The surface this binder covers is a patchwork of helices and loops, where acidic and basic side chains lie among nonpolar ones. It belongs to the tRNA(adenine(34)) deaminase of Natronomonas.

Target sequence: MPDFERFDHESHMAEAIDLAREAVDRGDRPFGSVLVVGDEVVMRESNRVLTEDDVRRHPELHLAYRALRELDAETRAEAVMYTSTEPCPMCSGGMRYAGFGRVVYSVGADEVVEFAGGEPATRASEILDCPVVGGVANEAGRAVHESFW

The starting design is an 88-residue minibinder: VSERERKLRRLERRVTRRLRRELRRTGRRALTSREVYEVFREEHEEIFGMPMEEAGREVREKGLPGETPAQLFFRLLRRYHPPLPPYQ

Predicted starting complex, target first:
């Protein structure tokens, strides 16, 4: 059982947030994620929904898909998903299927409503069966949304 | 007005012209997000000689003033393909 509490959460989240900025530069929405095993980033993604015309290209879901193909179940159970914004229900379902050991986000779904409007989504902790931790690097994560919306 | 700002104004004019033409041709009230993106991407690459991601990275890294290519794109997207759902 990995010692998730000793991982460098702030550094990994900073990288996810930078990927969110890269998505915006490309013409996609401000979402980015990294998958971490043994405190090292093993995979990176940013949102590509609009530029690739593919609703499945949320970064969390795409990383779950890649992890299912490339990592065995034991390695996935030791992995932590760091994502700039709380996963939507679609992505939470995919990550549950992938069996990640923990999910960490910066900006909550309730906060996204403040920026983008709309209705609150079902929370990730209601769908995932692993620990879900929010608020990491929240100020930096919110800044990407504030400059976008 | 900087060279970059002149290029952005030209980009907006050319994209707007093409999007309005497509609406008139098809009689639709709005375009798809894909249609807006493809027109924008093509005109941006023609005018700037590089992908919008590369141009936007330069603006962000150098702290250049004014609207980024991505900001212009999303402003036009909202105009020609409204509204934007929060989870896309």
């Amino acid at each position: 059982m990995p010692d998730f509490e000793r991982f460098d959460h702030e550094s990994h989240m900073a990288e996810a947030i930078d990927l969110a900025r890269e998505a915006v530069d490309r013409g996609d929405r401000p979402f980015g994620s990294v998958l971490v095993v043994g405190d090292e980033v093993v995979m990176r993604e940013s949102n590509r929904v609009l530029t690739e015309d593919d609703v499945r290209r949320h970064p969390e879901l795409h990383l779950a898909y890649r992890a299912l193909r490339e990592l065995d179940a034991e390695t996935r159970a030791e992995a932590v998903m760091y994502t700039s914004t709380e996963p939507c229900p679609m992505c939470s379902g995919g990550m549950r299927y992938a069996g990640f050991g923990r999910v960490v986000y910066s900006v909550g779904a309730d906060e996204v409503v403040e920026f983008a409007g709309g209705e609150p989504a079902t929370r990730a902790s209601e769908i995932l069966d692993c620990p879900v931790v929010g608020g990491v690097a929240n100020e930096a994560g919110r800044a990407v949304h504030e400059s976008f919306w | 007005v900087s060279e970059r700002e002149r290029k952005l104004r030209r980009l907006e004019r050319r994209v707007t012209r093409r999007l309005r033409r497509e609406l008139r041709r098809t009689g639709r009230r709005a375009l798809t997000s894909r249609e807006v993106y493809e027109v924008f991407r093509e005109e941006h690459e023609e005018i700037f000689g590089m992908p919008m991601e590369e141009a936007g990275r330069e603006v962000r890294e150098k702290g250049l003033p004014g609207e980024t290519p991505a900001q212009l794109f999303f402003r036009l997207l909202r105009r020609y393909h409204p509204p934007l759902p929060p989870y896309q």

Every structure and every effect on binding described here is computed, not measured. Each trial makes replacements in the best design so far, called the parent sequence. At the outset, the model cannot place the binder on the target with confidence.

Trial 1 makes L84I in a binder loop, where Leu84 has no contacts that can be trusted. For binding, the replacement is predicted to be neutral. The placement stays uncertain, so little can be learned about either side chain, and Leu84 remains.

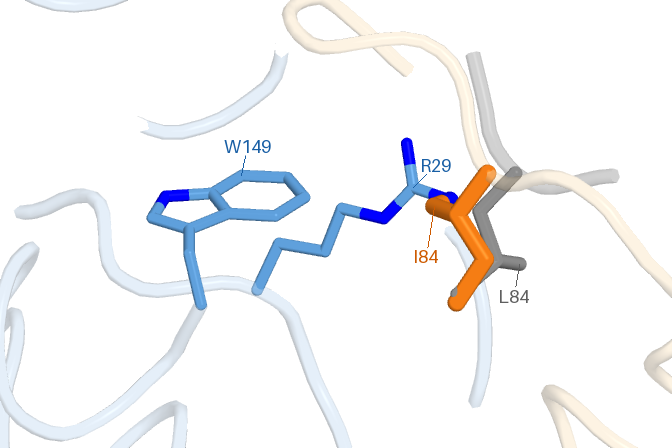
L84I near target Arg29 and Trp149, with the old side chain gray, the new one orange and target residues blue. Dashes in these pictures mark polar contacts in a single prediction; some don't hold up in repeat predictions, and the text doesn't count them.

Trial 2 makes F74R in the binder's fourth helix, where Phe74 likewise has no dependable partners. Following F74R, the binder is predicted to bind far more strongly. It now adopts a well-defined position, with Arg74 hydrogen bonding to the backbone of target Val24 and lying against target Phe148. Arginine can donate hydrogen bonds while still offering a long nonpolar stem, a combination that probably anchors the helix. This becomes the parent sequence.

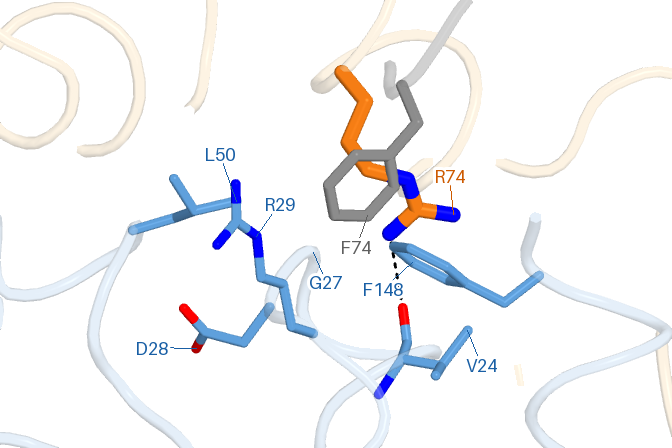
F74R among target Val24, Gly27, Asp28, Arg29, Leu50 and Phe148.

Trial 3 combines Y37F/L84V/Q88M. Binder Tyr37, in the second helix, rests on target Thr51, Leu84 touches target Leu50, and the backbone of terminal Gln88 hydrogen bonds to target His58. The variant is expected to stick about as well as the parent sequence. Each of those contacts survives, which may explain the tolerance. Val84 adds packing and a backbone hydrogen bond with target Arg29, while binder Glu53 leaves target Asp25. The replacements are not kept.

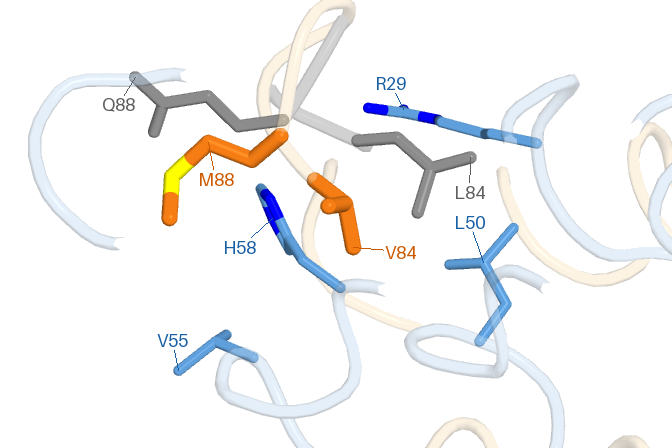
L84V and Q88M with target Arg29, Leu50, Val55 and His58.

Trial 4 makes A70E in the fourth helix, where binder Ala70 sits against target Asp25. When A70E is modeled, the complex is greatly destabilized. The binder no longer has a reliable position, plausibly because the new carboxylate is repelled by target Asp25 and nearby Asp28. Ala70 stays.

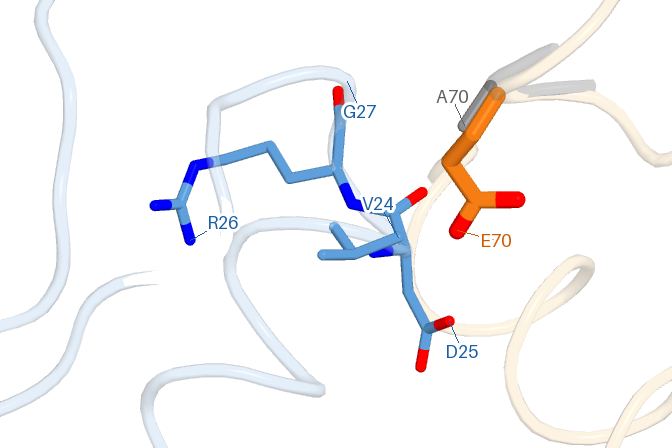
A70E, laid onto the parent sequence's pose, beside target Val24, Asp25, Arg26 and Gly27.

Trial 5 makes R34K in the second helix, where binder Arg34 leans on target Glu52 and Asp53. The predicted effect is to boost binding. Lys34 keeps that packing and forms a salt bridge with Glu52, and binder Thr32 comes into contact with target Asp53. Since both side chains are positive, the advantage probably lies in how lysine's shorter reach positions the charge. R34K enters the parent sequence.

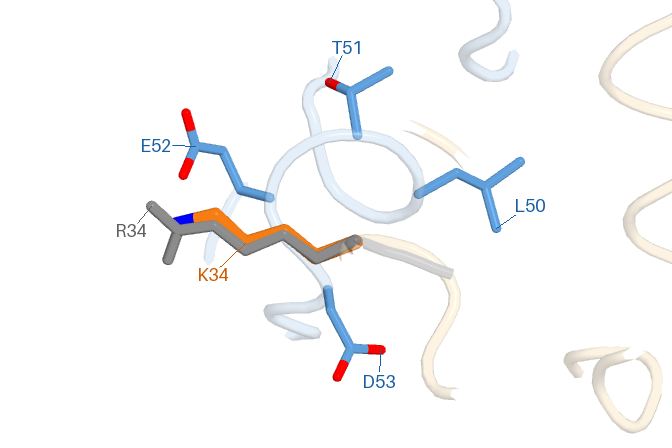
R34K with target Leu50, Thr51, Glu52 and Asp53.

Trial 6 combines A30Y/R57K/A70N. Binder Ala30, in a loop, has no lasting target contact; Arg57, in the third helix, only grazes target Asp25; and Ala70 rests on that same aspartate. Predicted binding holds steady. Tyr30 and Lys57 are as peripheral as their predecessors, but Asn70 hydrogen bonds to the backbone at target Val24 and Asp28 and nestles against Val24 and Gly27.

Binder Arg74 moves its hydrogen bond from the backbone of Val24 to that of Phe148, Ser33 gains a backbone hydrogen bond to target Asp53, and Phe73 meets target Leu50. The new contacts bring no net benefit, and the set is dropped.

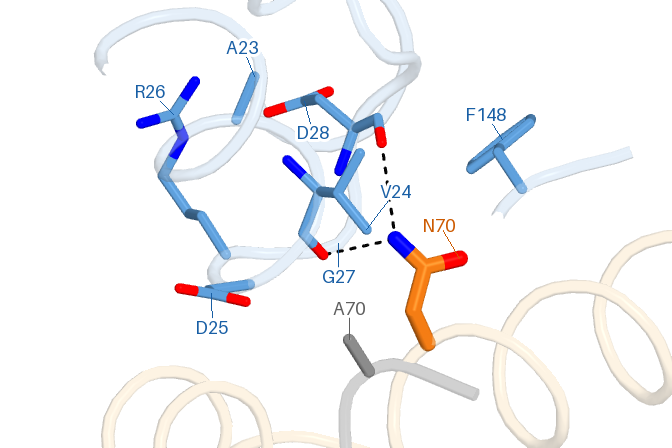
A70N beside target Ala23 through Asp28 and Phe148.

Trial 7 makes A70N alone, again replacing the alanine next to target Asp25. For binding, A70N is computed to be neutral. Asn70 makes the same contacts, Arg74 switches partners again, Ser33 gains the same bond, and binder Met52 settles against target Arg26. Asparagine may partly be taking over a job that Arg74 already does. Its acceptance also suggests that glutamate's problem here is charge more than bulk. The parent sequence is unchanged.

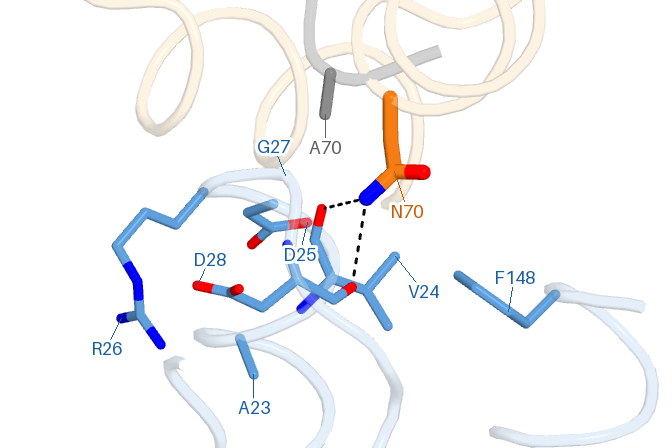
A70N with target Ala23 through Asp28 and Phe148.

Trial 8 combines M52I/R57K/A70N. Binder Met52, in the third helix, brushes target Asp25 and Arg26, while Arg57 skims Asp25 and Ala70 lies against it. Following these replacements, the binder is predicted to bind more weakly. Ile52 and Lys57 remain marginal, and Asn70 bonds to the Val24 backbone and touches Asp25 without bonding to Asp28. Binder Arg74 loses its bond to Val24, and Tyr87 leaves target Val112. The branched isoleucine may fit less well than flexible methionine, but its effect is not isolated. None of the set is retained.

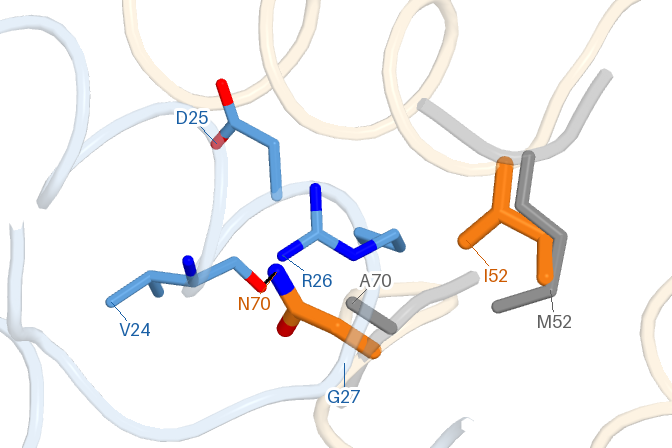
M52I and A70N near target Val24, Asp25, Arg26 and Gly27.

Trial 9 makes E53F in the third helix, where binder Glu53 lies across target Asp25 and Arg26. The binder bearing E53F is expected to stick far worse than the parent sequence. Phe53 touches the same residues, but the binder shifts. Its Ser33 gains packing on target Asp53 as Lys34 loses it, and its Leu84 and Tyr87 come away from target Leu50 and Val112. A bulky nonpolar ring probably suits this charged patch poorly, so Glu53 stays.

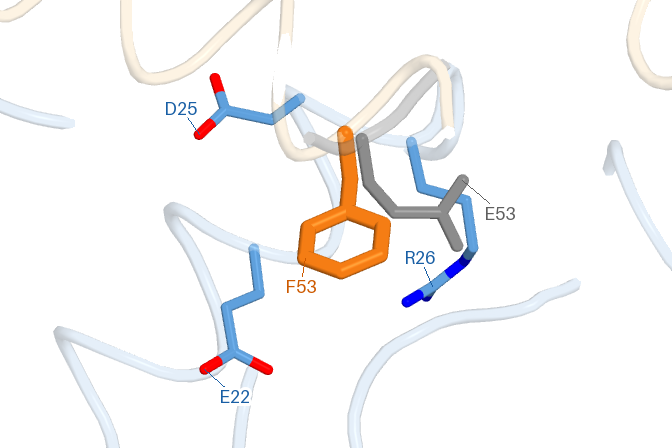
E53F with target Glu22, Asp25 and Arg26.

Trial 10 makes R57K alone, at the binder arginine that just reaches target Asp25. When R57K is modeled, the complex is essentially unaffected. Lysine preserves both the charge and the faint contact, and it is not adopted.

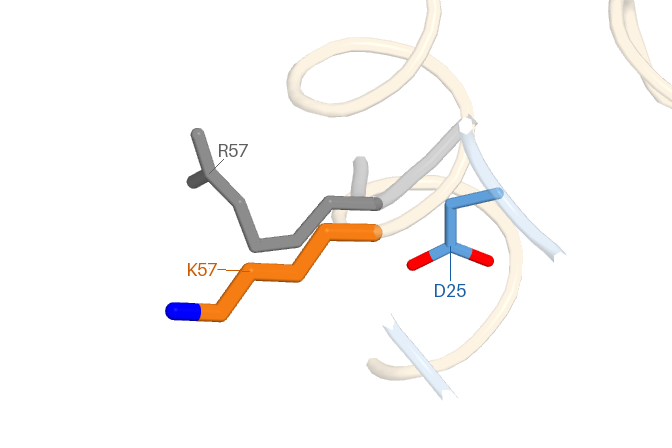
R57K near target Asp25.

Trial 11 makes E46K in the second helix, where binder Glu46 has no consistent target partner. The replacement is predicted to leave binding as it was. Lys46 finds no partner either, so the charge reversal is probably too remote to matter, and Glu46 remains.

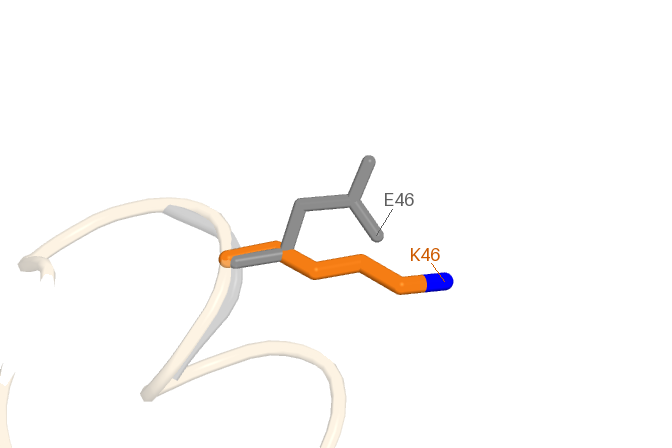
E46K, with no target residue close enough to be drawn.

Trial 12 makes S33G in the second helix. Binder Ser33 touches target Leu50 and hydrogen bonds to its backbone and to target Asp53. Computed binding holds, although the binder moves. The backbones of Gly33 and Lys34 bond to Asp53, and Arg74 reaches target Leu50 and the Asp28 backbone. Meanwhile, Lys34 loses target Glu52, salt bridge included, and Thr32 leaves Asp53. Gains and losses appear to cancel, and Ser33 stays.

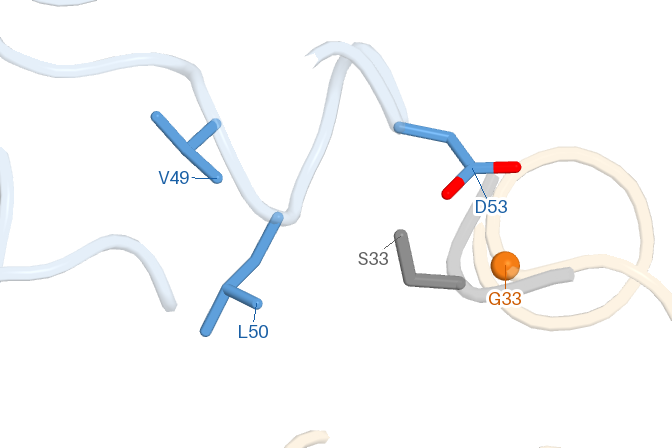
S33G with target Val49, Leu50 and Asp53.

Trial 13 combines T16S/A30Y/A70N. Binder Thr16, in the first helix, and Ala30 make no steady contact with the target, while Ala70 rests on target Asp25. For binding, the combination is predicted to be beneficial. Asn70 again bonds to the backbone of target Val24 and Asp28, with the accompanying changes at binder Ser33, Met52 and Arg74 seen for A70N alone. Yet that replacement is neutral by itself, and neither Ser16 nor Tyr30 engages the target. The contacts do not explain the gain, and no single replacement can take the credit. All three enter the parent sequence.

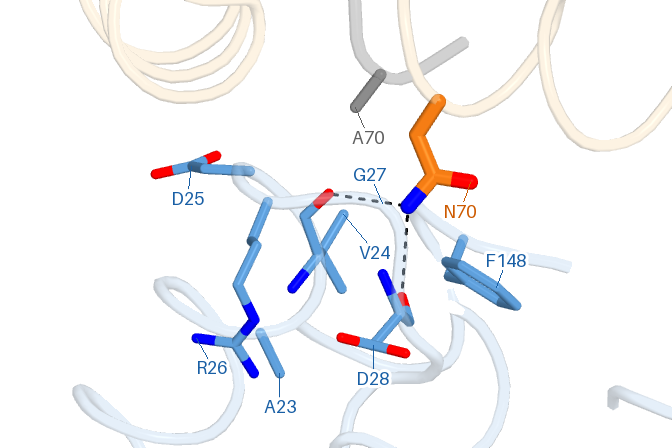
A70N next to target Ala23 through Asp28 and Phe148.

Trial 14 makes R57K in this new parent sequence, where binder Arg57 still only grazes target Asp25. Following R57K, the binder is predicted to bind more weakly. Lys57 keeps the same faint contact, so no clear structural reason emerges. A replacement that is neutral in one background need not be neutral in another, and Arg57 remains.

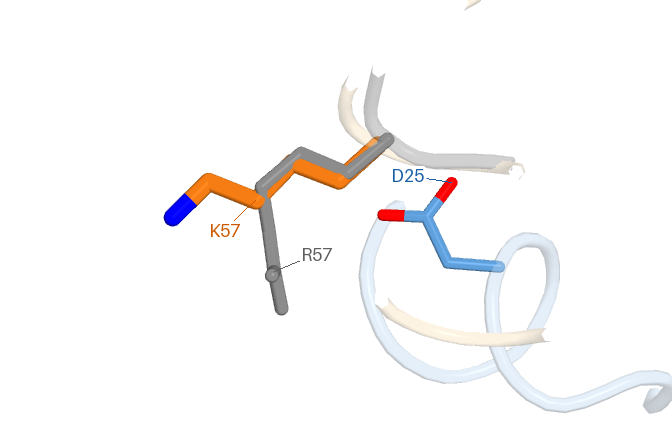
R57K beside target Asp25.

Trial 15 combines Y37R/R57K/Q88K. Binder Tyr37 rests on target Thr51, Arg57 skims Asp25, and the backbone of Gln88 now bonds to target Arg29. The variant is expected to stick far worse than the parent sequence, and the model can no longer place it reliably. Losing the ring at position 37 is a plausible contributor, given that the earlier phenylalanine variant is tolerated. However, R57K is already unfavorable here, and the effects cannot be separated. The set is discarded.

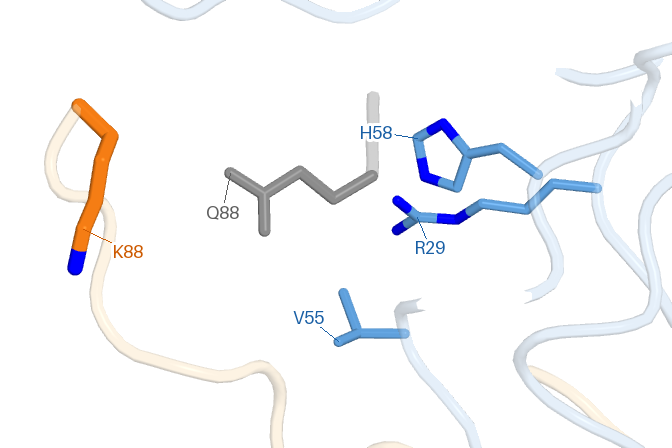
Q88K, laid onto the parent sequence's pose, near target Arg29, Val55 and His58.

Trial 16 makes K34R at the binder lysine that lies against target Glu52 and Asp53 and forms a salt bridge with Glu52. When K34R is modeled, the complex is destabilized. Arg34 still touches Asp53 but trades the salt bridge for a hydrogen bond to the Glu52 backbone. Binder Leu84 leaves target Leu50, and Tyr87 loses its bond to the backbone of target Glu119. Binder Arg60 also moves away from the like charge of target Arg21, evidently without compensating. As in trial 5, lysine seems better placed to pair with Glu52, and it stays.

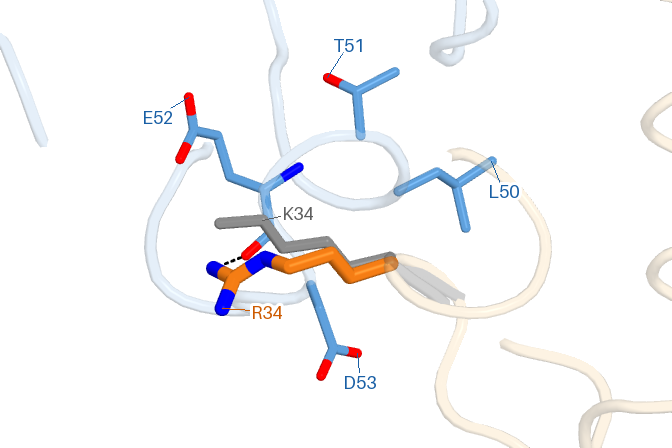
K34R with target Leu50, Thr51, Glu52 and Asp53.

Trial 17 makes Q88R at the binder's last residue, whose backbone bonds to target Arg29. The predicted effect is to leave binding as it was. Arg88 lies against target Phe31, and its backbone bonds to target His58 instead. This looks like an even exchange, and Gln88 is retained.

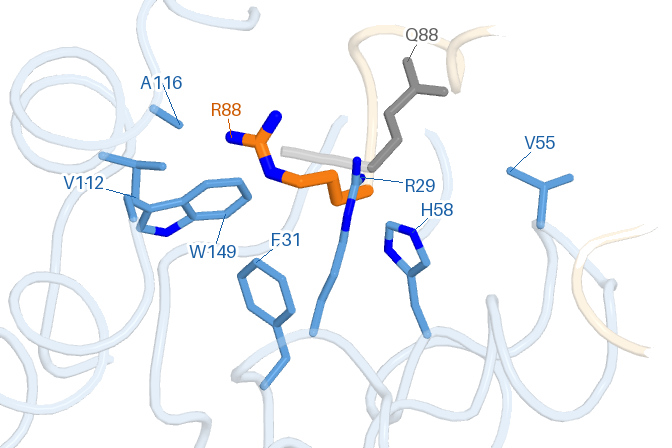
Q88R among target Arg29, Phe31, Val55, His58, Val112, Ala116 and Trp149.

Trial 18 makes Q88W, again at the glutamine held by its backbone to target Arg29. Predicted binding worsens. Trp88 packs against target Val55 and Met90, and binder Tyr87 meets target Cys88. But the Arg29 bond disappears, along with Leu84's contact with target Leu50 and Tyr87's bond to the Glu119 backbone. Accommodating the large ring probably pulls the tail out of position, and the replacement is not kept.

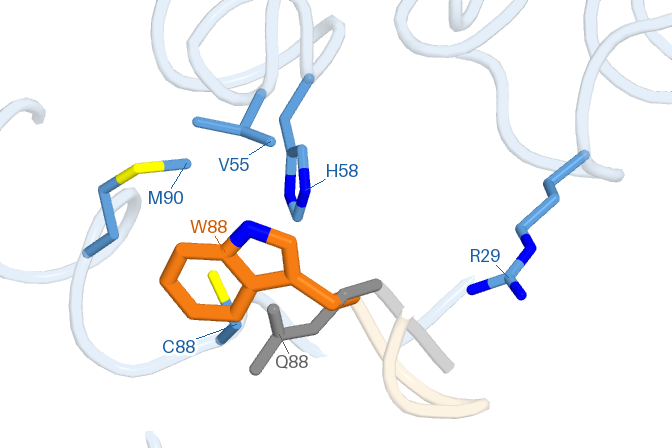
Q88W with target Arg29, Val55, His58, Cys88 and Met90.

The best design overall is the one from trial 13, carrying T16S/A30Y/R34K/A70N/F74R. It has a confidently modeled interface and is predicted to bind far better than the starting design.

Final sequence: VSERERKLRRLERRVSRRLRRELRRTGRRYLTSKEVYEVFREEHEEIFGMPMEEAGREVREKGLPGETPNQLFRRLLRRYHPPLPPYQ

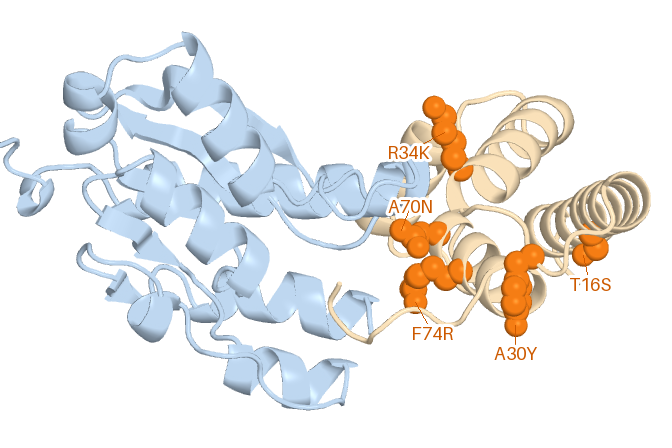
The whole final complex, with the target pale blue, the binder pale orange and the side chains that differ from the start as orange spheres.

For this target, the predictions favor hydrogen bond donors on the binder's fourth helix, facing the target's backbone. Arginine at position 74, which bonds to and packs against target Phe148, gives the largest gain. Position 70 accepts alanine or asparagine, the latter bonding to the backbone at target Val24 and Asp28. On the second helix, the predictions prefer lysine at 34 to pair with target Glu52, and they accept either tyrosine or phenylalanine at 37, against Thr51.

Binder Phe73, Leu77 and Leu84 supply nonpolar cover for target Leu50, while Glu53 and Arg60 face the charged patch around target Asp25, with Arg60 forming a salt bridge to it. In the binder's tail, the backbones of Pro85, Pro86 and Gln88 bond to target Arg29, and Tyr87 reaches target Val112 and the backbone of Glu119 and Ala121.

The predictions argue against glutamate at binder position 70, phenylalanine at 53, tryptophan at 88 and, in the final background, lysine at 57. New contacts are worth having only when they do not cost the binder its hold elsewhere.